Substitutions in a minibinder against polymer-forming cytoskeletal protein

The target was polymer-forming cytoskeletal protein.

Target sequence: MAIFNKGGISPTSSSSSETTVISSGARIEGKFYFASMLHVDGELSGIIHSESIVVIGKNGNLKGELQADKIVVNGCFEGQLEANSLEILAGGVVNGDISTQKISIENGGRFNGTSKIKEDTIKLIENNNEE

Starting minibinder: SRAIIRSVIRRFRRALEELKKKVNMDADVSEENGEVKIAIELKPDKKRKGKEPKIRMVIKQGGEILVDMILNPGNEVTAYDKASENLTLELKVV

Structure prediction before any mutation:
């Protein structure tokens, strides 16, 4: 744990093997399945299925069909999006159709398109109302 | 330059051919519009004992990570990168 000399010693790269990173300057397209966190600051398009968190960073541009547990948008998303939780940060833009249980839009975030609530919202209402 | 692009493509093809010996995949490296195009399809392997290999792919430019991702069986990925002497491709079975 006590590694003070970062320049001459191997960094903590083992944790990065779990996170997919697409940096500014990268352009990737295809069909993707991600088990762990996806961080996009480049261009990613296609069909993206994630079991975890997808972060579209300030320079990120994601187009196509996106399904994840949680999606955080600080850059741009265009297409169709399904998640349990969607958070649009200041400066983030979502264009298209979304299907979520929860949505949070910071002041300065933008959403253009249609939205609907996933089926699991019904279970939340039942717990709140009947019990 | 074209010479740099051809050199990068030769290096990347060599790395992919070595990987094809270990996993069931299709891969190609070519030039498209002045960029290096890397296309990979990691195929499911029905004959394997159910423990299918994954591939970690790391693309760097001048030491900076452009892509660090895990390819799972069934994934199809195409990457486009500007060629340079410092463009590298690292591939590992995981």
């Amino acid at each position: 744990m006590a590694i003070f000399n970062k320049g001459g010693i191997s960094p903590t790269s083992s944790s990065s093997s779990e996170t997919t990173v697409i940096s500014s300057g990268a352009r990737i397209e295809g069909k993707f399945y991600f088990a762990s966190m996806l961080h996009v600051d480049g261009e990613l398009s296609g069909i993206i299925h994630s079991e975890s968190i997808v972060v579209i960073g300030k320079n990120g541009n994601l187009k196509g069909e996106l399904q994840a547990d949680k999606i955080v948008v600080n850059g741009c998303f265009e297409g169709q999006l399904e998640a349990n939780s969607l958070e649009i940060l200041a400066g983030g833009v979502v264009n298209g159709d979304i299907s979520t249980q929860k949505i949070s839009i910071e002041n300065g975030g933008r959403f253009n398109g249609t939205s609907k609530i996933k089926e699991d919202t019904i279970k939340l209402i039942e717990n709140n109302n009947e019990e | 330059s074209r010479a740099i692009i051809r050199s990068v493509i030769r290096r990347f093809r060599r790395a992919l051919e070595e990987l094809k010996k270990k996993v069931n995949m299709d891969a190609d490296v070519s030039e498209e519009n002045g960029e290096v195009k890397i296309a990979i399809e990691l195929k499911p392997d029905k004959k394997r004992k159910g423990k299918e290999p994954k591939i970690r792919m790391v693309i760097k430019q001048g030491g900076e990570i452009l892509v660090d991702m895990i390819l799972n069986p069934g994934n199809e990925v195409t990457a486009y990168d500007k060629a340079s002497e410092n463009l590298t491709l690292e591939l590992k079975v995981v």

All structures and changes in binding were computed predictions, and none was checked by measurement.

The first trial introduced p.Glu35Gln and p.Glu76Arg into the binder. Glu35, in strand 2, had formed a salt bridge with target Arg27, while Glu76, in strand 5, had rested against target Lys31 and paired with its backbone. Predicted binding was far weaker, and the starting design remained the running best. The variant had no reliable bound structure. Removing acidic groups beside two basic target residues may have cost electrostatic attraction, but the substitutions were not separated.

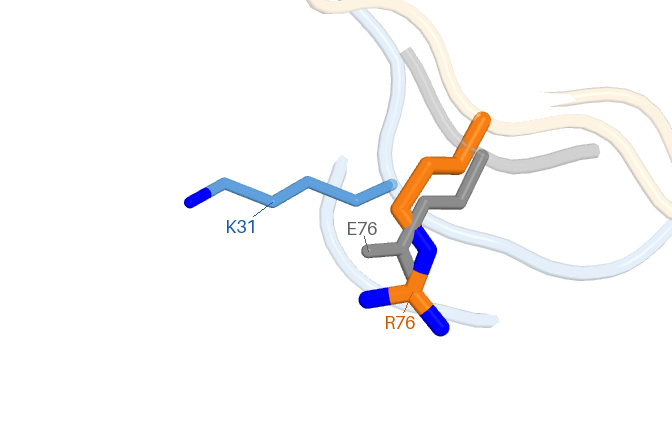
Binder substitution p.Glu76Arg beside target Lys31, with the old side chain gray, the new one orange and the target blue. Each close-up shows one of several predicted models, with close polar atoms joined by dashes; only those that persist from model to model count as bonds in the text.

Trial 2 combined p.Asn72Gly, p.Asn75Phe, p.Glu76Lys and p.Tyr80Ala. The binder's loop residue Asn72 had hydrogen-bonded to the backbone of target Tyr33, Asn75 had grazed target Lys31 to Tyr33, and Glu76 had paired with Lys31. Binder Tyr80 had lain against target Arg27 and Glu29, hydrogen-bonding to both. The variant was expected to be a far weaker binder. It could not be placed with confidence, and the loss of the tyrosine ring was one of several plausible causes.

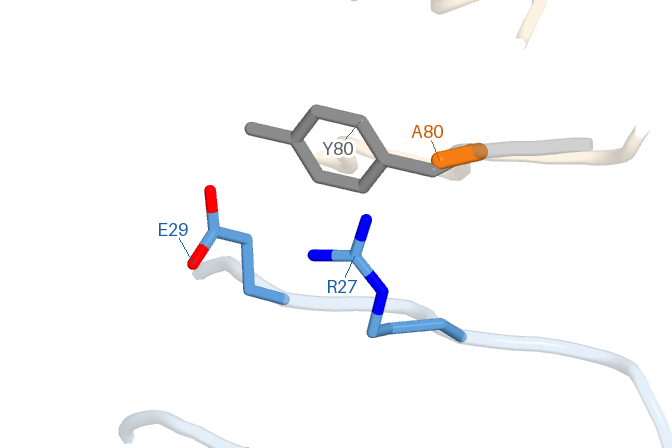
Binder p.Tyr80Ala, overlaid on the earlier pose, with target Arg27 and Glu29.

Trial 3 made p.Glu35Gln, p.Asn72Asp, p.Asn75His and p.Glu76Gln, changing the binder's salt-bridge partner for target Arg27 and three residues along target Lys31 to Tyr33. Predicted binding became much weaker. No dependable complex emerged, so the missing charge at binder position 35, shared with trial 1, was only a candidate explanation.

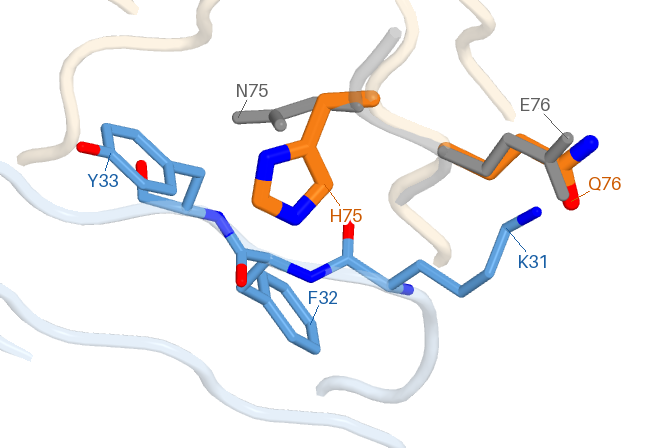
Binder p.Asn75His and p.Glu76Gln, overlaid on the earlier pose, with target Lys31, Phe32 and Tyr33.

In trial 4, binder strand 4 received p.Leu66Trp and p.Met69Thr. Leu66 had shared a backbone hydrogen bond with target Ser23, and Met69 had nestled against target Thr20, Phe32 and Phe34. Predicted binding was weaker, and the binder's placement was uncertain. Threonine may have been too short to reach the phenylalanines, or tryptophan too bulky for its site.

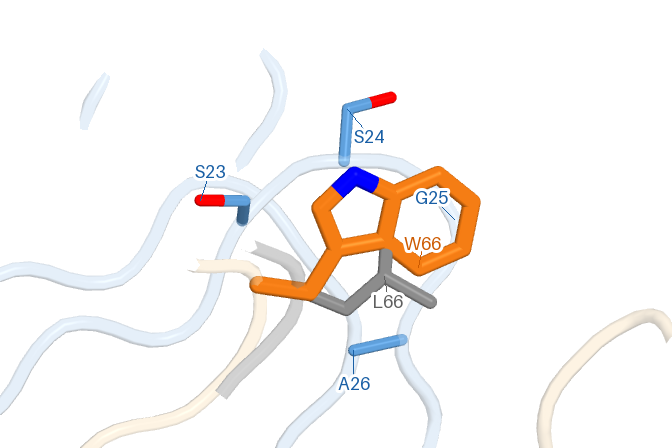
Binder p.Leu66Trp with target Ser23, Ser24, Gly25 and Ala26.

Trial 5 made p.Leu66Tyr alone, at the binder residue paired with target Ser23. This variant was expected to be a weaker binder and had no well-defined bound position. Because tyrosine can form the same backbone bond, the likely difficulty was fitting an aromatic ring beside the target's Ser24 and Gly25 loop.

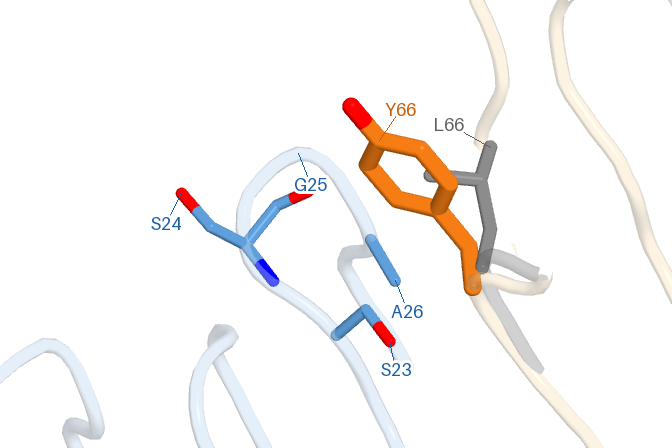
Binder p.Leu66Tyr, overlaid on the earlier pose, with target Ser23 to Ala26.

Trial 6 brought together p.Leu66Met, p.Asp68Pro, p.Met69Phe and p.Ile70Thr. Binder Leu66 and Asp68 had paired with the backbones of target Ser23 and Val21. Binder Met69 had touched target Thr20, Phe32 and Phe34, and Ile70 had only brushed that threonine. Far weaker binding was predicted, with no trustworthy complex. Proline lacks an amide hydrogen and distorts strands, so it may have broken the pairing, although the other substitutions could have contributed.

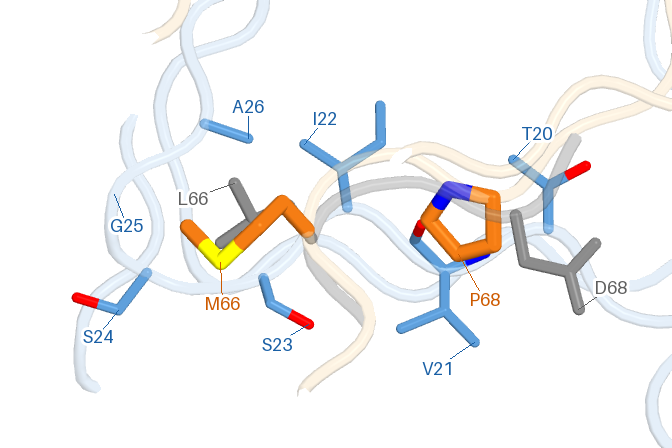
Binder p.Leu66Met and p.Asp68Pro, overlaid on the earlier pose, with target Thr20 to Ala26.

Trial 7 introduced p.Gly62Asn, in a binder loop without steady target contact, and p.Asp68Gln, where aspartate had paired with the backbone of target Val21. Predicted binding was far stronger, and the variant became the running best. Gln68 kept the pairing and added a hydrogen bond to the backbone of target Thr19, while Asn62 made no lasting contact. Binder Thr78 gained packing against target Glu29, and binder Met69 lost contact with target Phe34. The longer, neutral glutamine plausibly reached a partner that aspartate could not, though it was not tested alone.

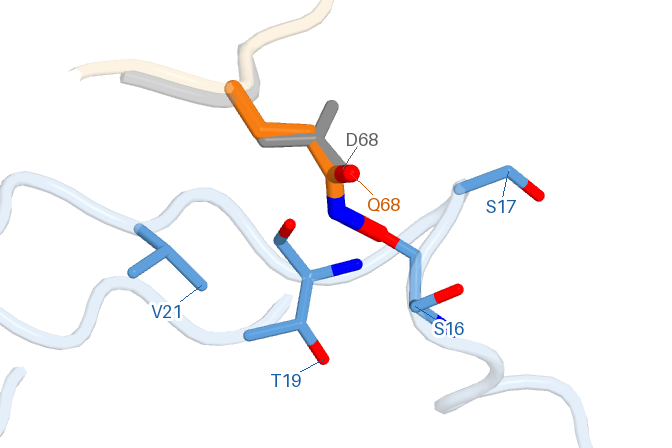
Binder p.Asp68Gln with target Ser16, Ser17, Thr19 and Val21.

Trial 8 applied p.Ile70His, p.Gly74Tyr, p.Asn75Trp and p.Val77His to that design. Binder Ile70 and Gly74 had lightly touched target Thr20 and Lys31, respectively. Binder Asn75 and Val77 had both leaned on target Phe32, with Asn75 also bonding to the backbone of target Tyr33. The result was expected to be a much weaker binder. Its position was unresolved, but the new rings may have crowded the surface around Phe32.

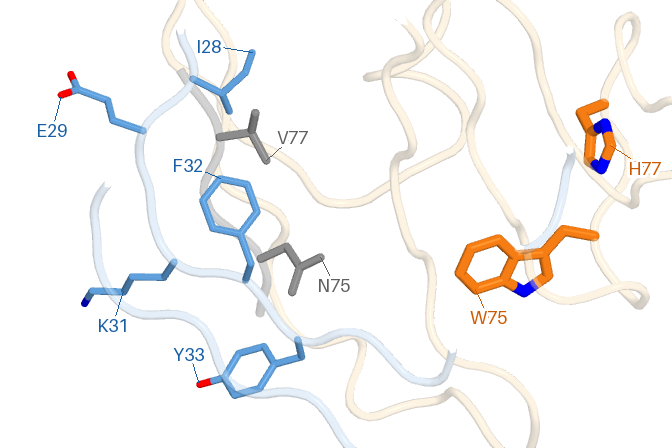
Binder p.Asn75Trp and p.Val77His, overlaid on the earlier pose, with target Ile28, Glu29 and Lys31 to Tyr33.

Trial 9 tested p.Leu66Tyr on the running best, in which Leu66 both paired with target Ser23 and touched target Gly25. Predicted binding was far weaker, and no reliable arrangement was found. Together with trials 4 and 5, this suggested that the target loop accommodated leucine more readily than a large aromatic side chain.

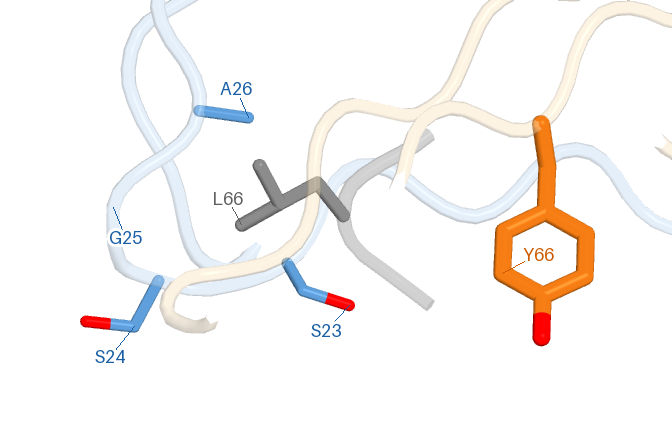
Binder p.Leu66Tyr, overlaid on the earlier pose, beside target Ser23, Ser24, Gly25 and Ala26.

In trial 10, p.Met69Leu and p.Ile70Leu replaced a methionine lying against target Thr20, Ile22 and Phe32 and an isoleucine that skimmed Thr20. Weaker binding was predicted. Leu69 contacted target Phe32 and Phe34, and Leu70 grazed target Tyr33, whose backbone lost its bond to binder Asn72. Binder Ile65 and Gln68 gained packing against target Val21. Branched leucine may have spanned the patch less well than flexible methionine, although the neighboring substitution confounded the comparison.

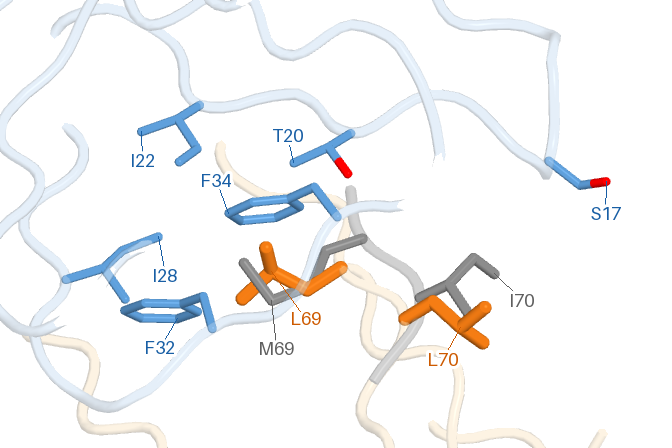
Binder p.Met69Leu and p.Ile70Leu with target Thr20, Ile22, Phe32 and Phe34.

Trial 11 comprised p.Arg48Lys, p.Ile65Lys, p.Gln68Asp and p.Leu71Val. Binder Arg48 and Leu71 had made no steady target contact, the Ile65 backbone had bonded to target Ser23, and Gln68 had bonded to target Thr19 and Val21. The variant was expected to be a weaker binder. The Ser23 and Val21 bonds survived and binder Met69 regained target Phe34, but the Thr19 bond disappeared. This supported a role for glutamine at position 68 without isolating it.

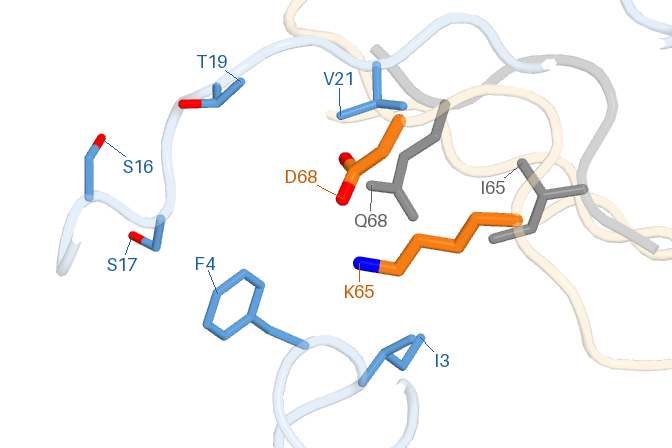
Binder p.Gln68Asp and p.Ile65Lys with target Ile3, Phe4, Ser16, Ser17, Thr19 and Val21.

Trial 12 made the single substitution p.Asn75Met in binder strand 5, where asparagine had touched target Phe32 and hydrogen-bonded to the backbone of target Tyr33. Predicted binding was stronger, and Met75 was carried into the running best. It lay against both aromatic residues, while binder Thr78 lost its packing against target Glu29. A flexible nonpolar side chain apparently gained more on this surface than the hydrogen bond had provided.

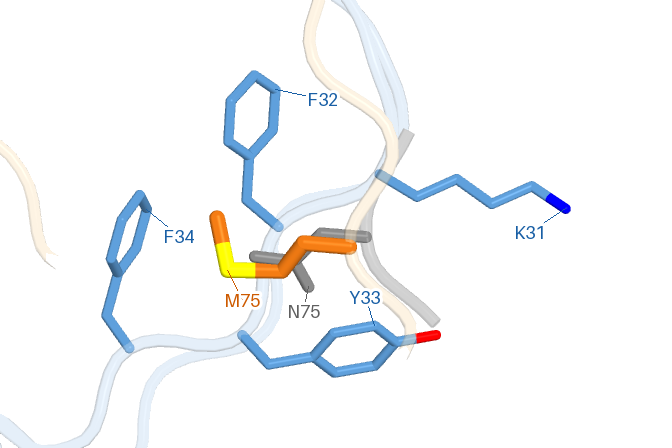
Binder p.Asn75Met with target Lys31, Phe32, Tyr33 and Phe34.

Trial 13 combined p.Glu35Leu, p.Lys54Leu, p.Val67Leu and p.Tyr80Phe. The old residues had, in that order, formed the salt bridge with target Arg27, brushed target Ser16, rested on target Ile28, and engaged target Arg27 and Glu29. Predicted binding was weaker. Leu35 scarcely reached Arg27, Leu54 had no steady contact, and Leu67 touched target Ile22 as well as Ile28. Phe80 kept the packing and backbone pairing but lacked the hydrogen bond to Glu29. The lost polar interactions probably outweighed any added nonpolar contact.

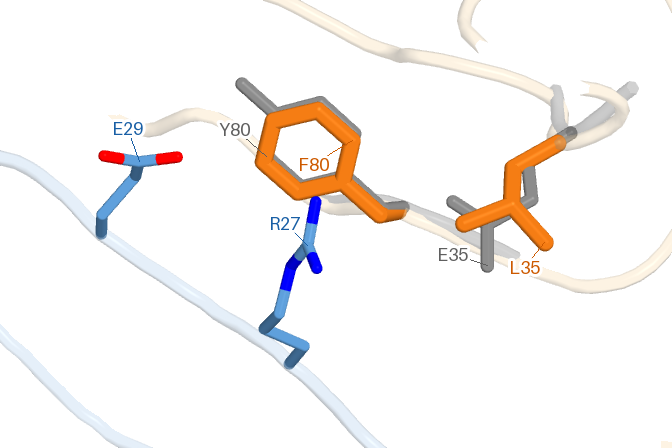
Binder p.Tyr80Phe and p.Glu35Leu with target Arg27 and Glu29.

Trial 14 introduced p.Lys54Arg in binder strand 3, where lysine had grazed target Ser16, and p.Val94Ile at a position with no steady target contact. Predicted binding was essentially unchanged. Ile94 stayed out of contact, and Arg54 formed a salt bridge with target Glu18. However, binder Arg56 lost its own salt bridge with Glu18, and binder Gln68 its hydrogen bond and packing there, as they shifted to target Ser17 and Ser16, respectively. Glu18 thus seemed to exchange partners with no net gain.

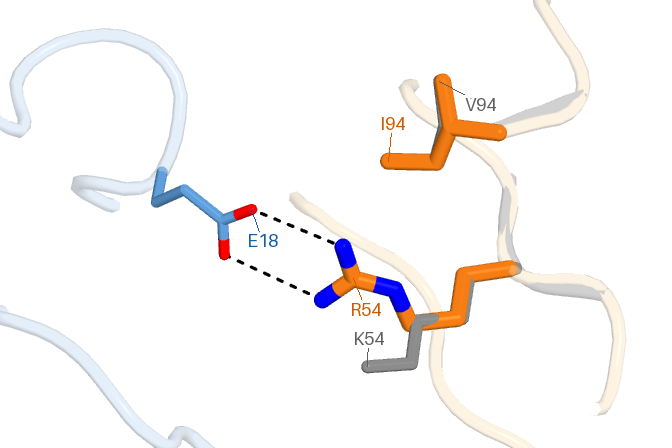
Binder p.Lys54Arg and p.Val94Ile with target Glu18, the old binder overlaid on the new pose.

Trial 15 tested p.Glu76Arg alone, at the binder residue paired with the backbone of target Lys31. The variant was expected to bind about as well as the running best and was not retained. Arg76 kept the pairing and touched target Gly30, and binder Thr78 again packed against target Glu29. A mainly backbone interaction would explain this tolerance of charge reversal. It also cast suspicion on p.Glu35Gln in trial 1, although the background had since changed.

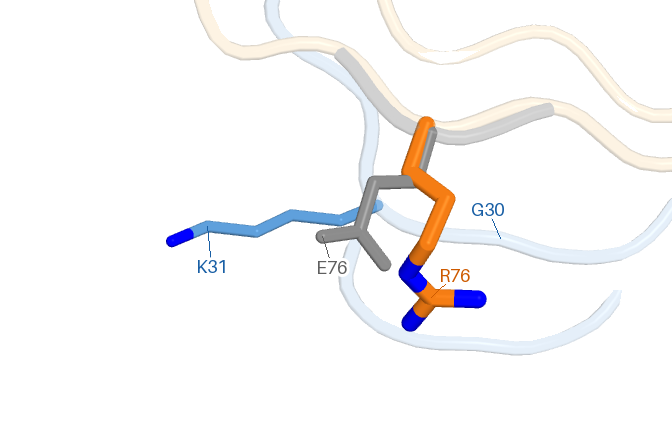
Binder p.Glu76Arg with target Gly30 and Lys31.

Trial 16 made p.Lys46Pro, p.Lys54Arg, p.Asn72Gln and p.Asp81Leu. Binder Lys46, in a loop, and Asp81, in strand 5, had lacked steady target contacts. Binder Lys54 had skimmed target Ser16, and Asn72 had bonded to the backbone of target Tyr33. Stronger binding was predicted, and all four substitutions entered the running best. Pro46, Arg54 and Gln72 behaved like their predecessors at the interface, whereas Leu81 settled against target Ala26 and binder Leu66 gained packing against target Ser23. The nonpolar contact at Ala26 was a plausible cause, but no substitution could be credited individually.

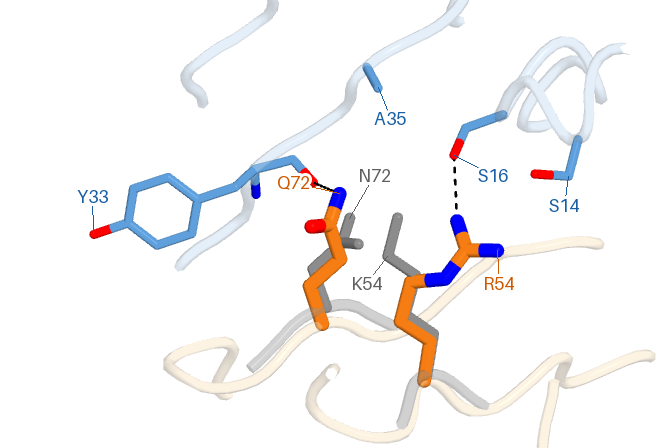
Binder p.Asn72Gln and p.Lys54Arg with target Ser14, Ser16, Tyr33 and Ala35.

In trial 17, p.Met75Ile replaced the binder methionine resting on target Phe32. This design was expected to be a weaker binder. Ile75 still touched Phe32, so the contacts did not explain the difference. The shorter, branched side chain may have conformed less closely to the ring.

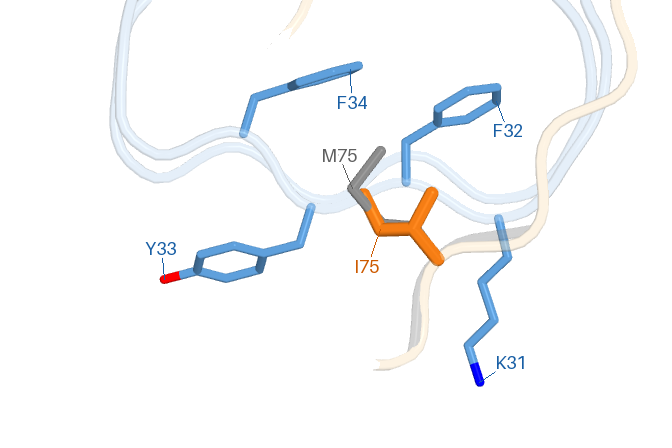
Binder p.Met75Ile with target Lys31, Phe32, Tyr33 and Phe34.

Trial 18 paired p.Ile70Gln with p.Glu76Ile. Binder Ile70 had made glancing contact with target Glu18 and Thr20, and Glu76 had both paired with and leaned on target Lys31. Predicted binding stayed about the same, and the running best was kept. Gln70 hydrogen-bonded to Glu18 and to the backbone of target Ser15, while Ile76 retained only the backbone pairing. Bonds to an exposed target loop may have added little, or the two substitutions may have offset each other.

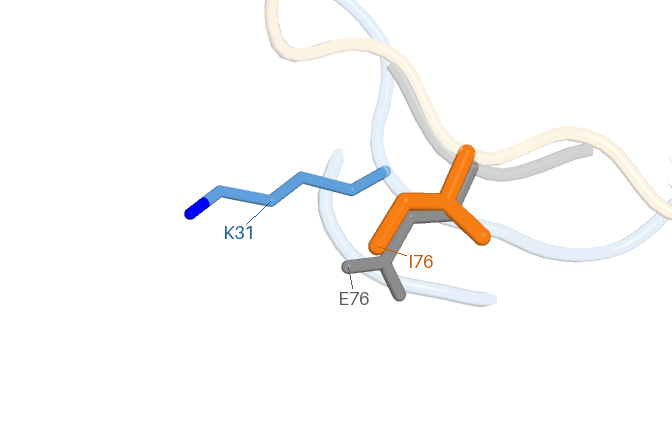
Binder p.Glu76Ile with target Lys31.

The best design overall came from trial 16 and was expected to be a far stronger binder than the starting design. It carried p.Lys46Pro, p.Lys54Arg, p.Gly62Asn, p.Asp68Gln, p.Asn72Gln, p.Asn75Met and p.Asp81Leu.

Final sequence: SRAIIRSVIRRFRRALEELKKKVNMDADVSEENGEVKIAIELKPDPKRKGKEPRIRMVIKQNGEILVQMILQPGMEVTAYLKASENLTLELKVV

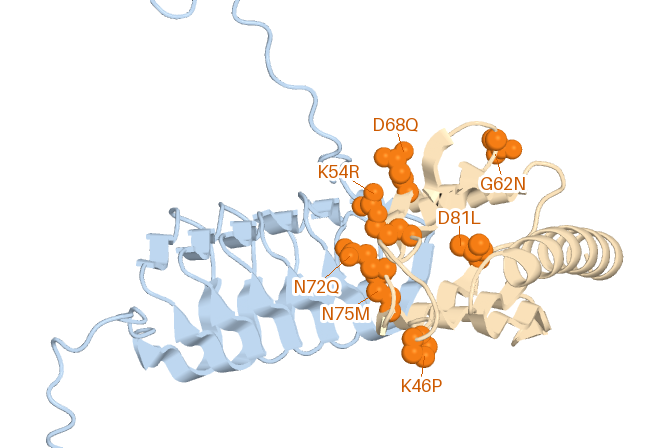
The whole final complex, with the target pale blue, the binder pale orange and the side chains that differ from the start as orange spheres.

The predictions favored a binder that paired two of its strands with the target's backbone. In the confidently modelled final complex, binder Ile65, Leu66 and Gln68 hydrogen-bonded along target Ser23 and Val21, while binder Glu76, Thr78 and Tyr80 paired with target Lys31, Glu29 and Arg27. Nonpolar side chains of moderate size accompanied this pairing: binder Val67 met target Ile28, binder Leu66 and Leu81 met target Ala26, and binder Met69, Met75 and Val77 gathered on target Phe32. Single substitutions gave the clearest evidence, favoring methionine over asparagine or isoleucine at position 75 and leucine over tyrosine at 66.

Less directly, the predictions favored flexible methionine at binder position 69, glutamine at 68 for target Glu18 and Thr19, glutamate at 35 for target Arg27, and tyrosine at 80 for target Glu29. The best design also had an amide at 72 for the backbone of target Tyr33 and arginine at 56 for target Glu18, while position 76 tolerated quite different side chains. The predictions argued against large aromatics at 66 and, from combined substitutions only, against proline within strand 4, bulky rings crowded around target Phe32, and loss of the acid facing target Arg27.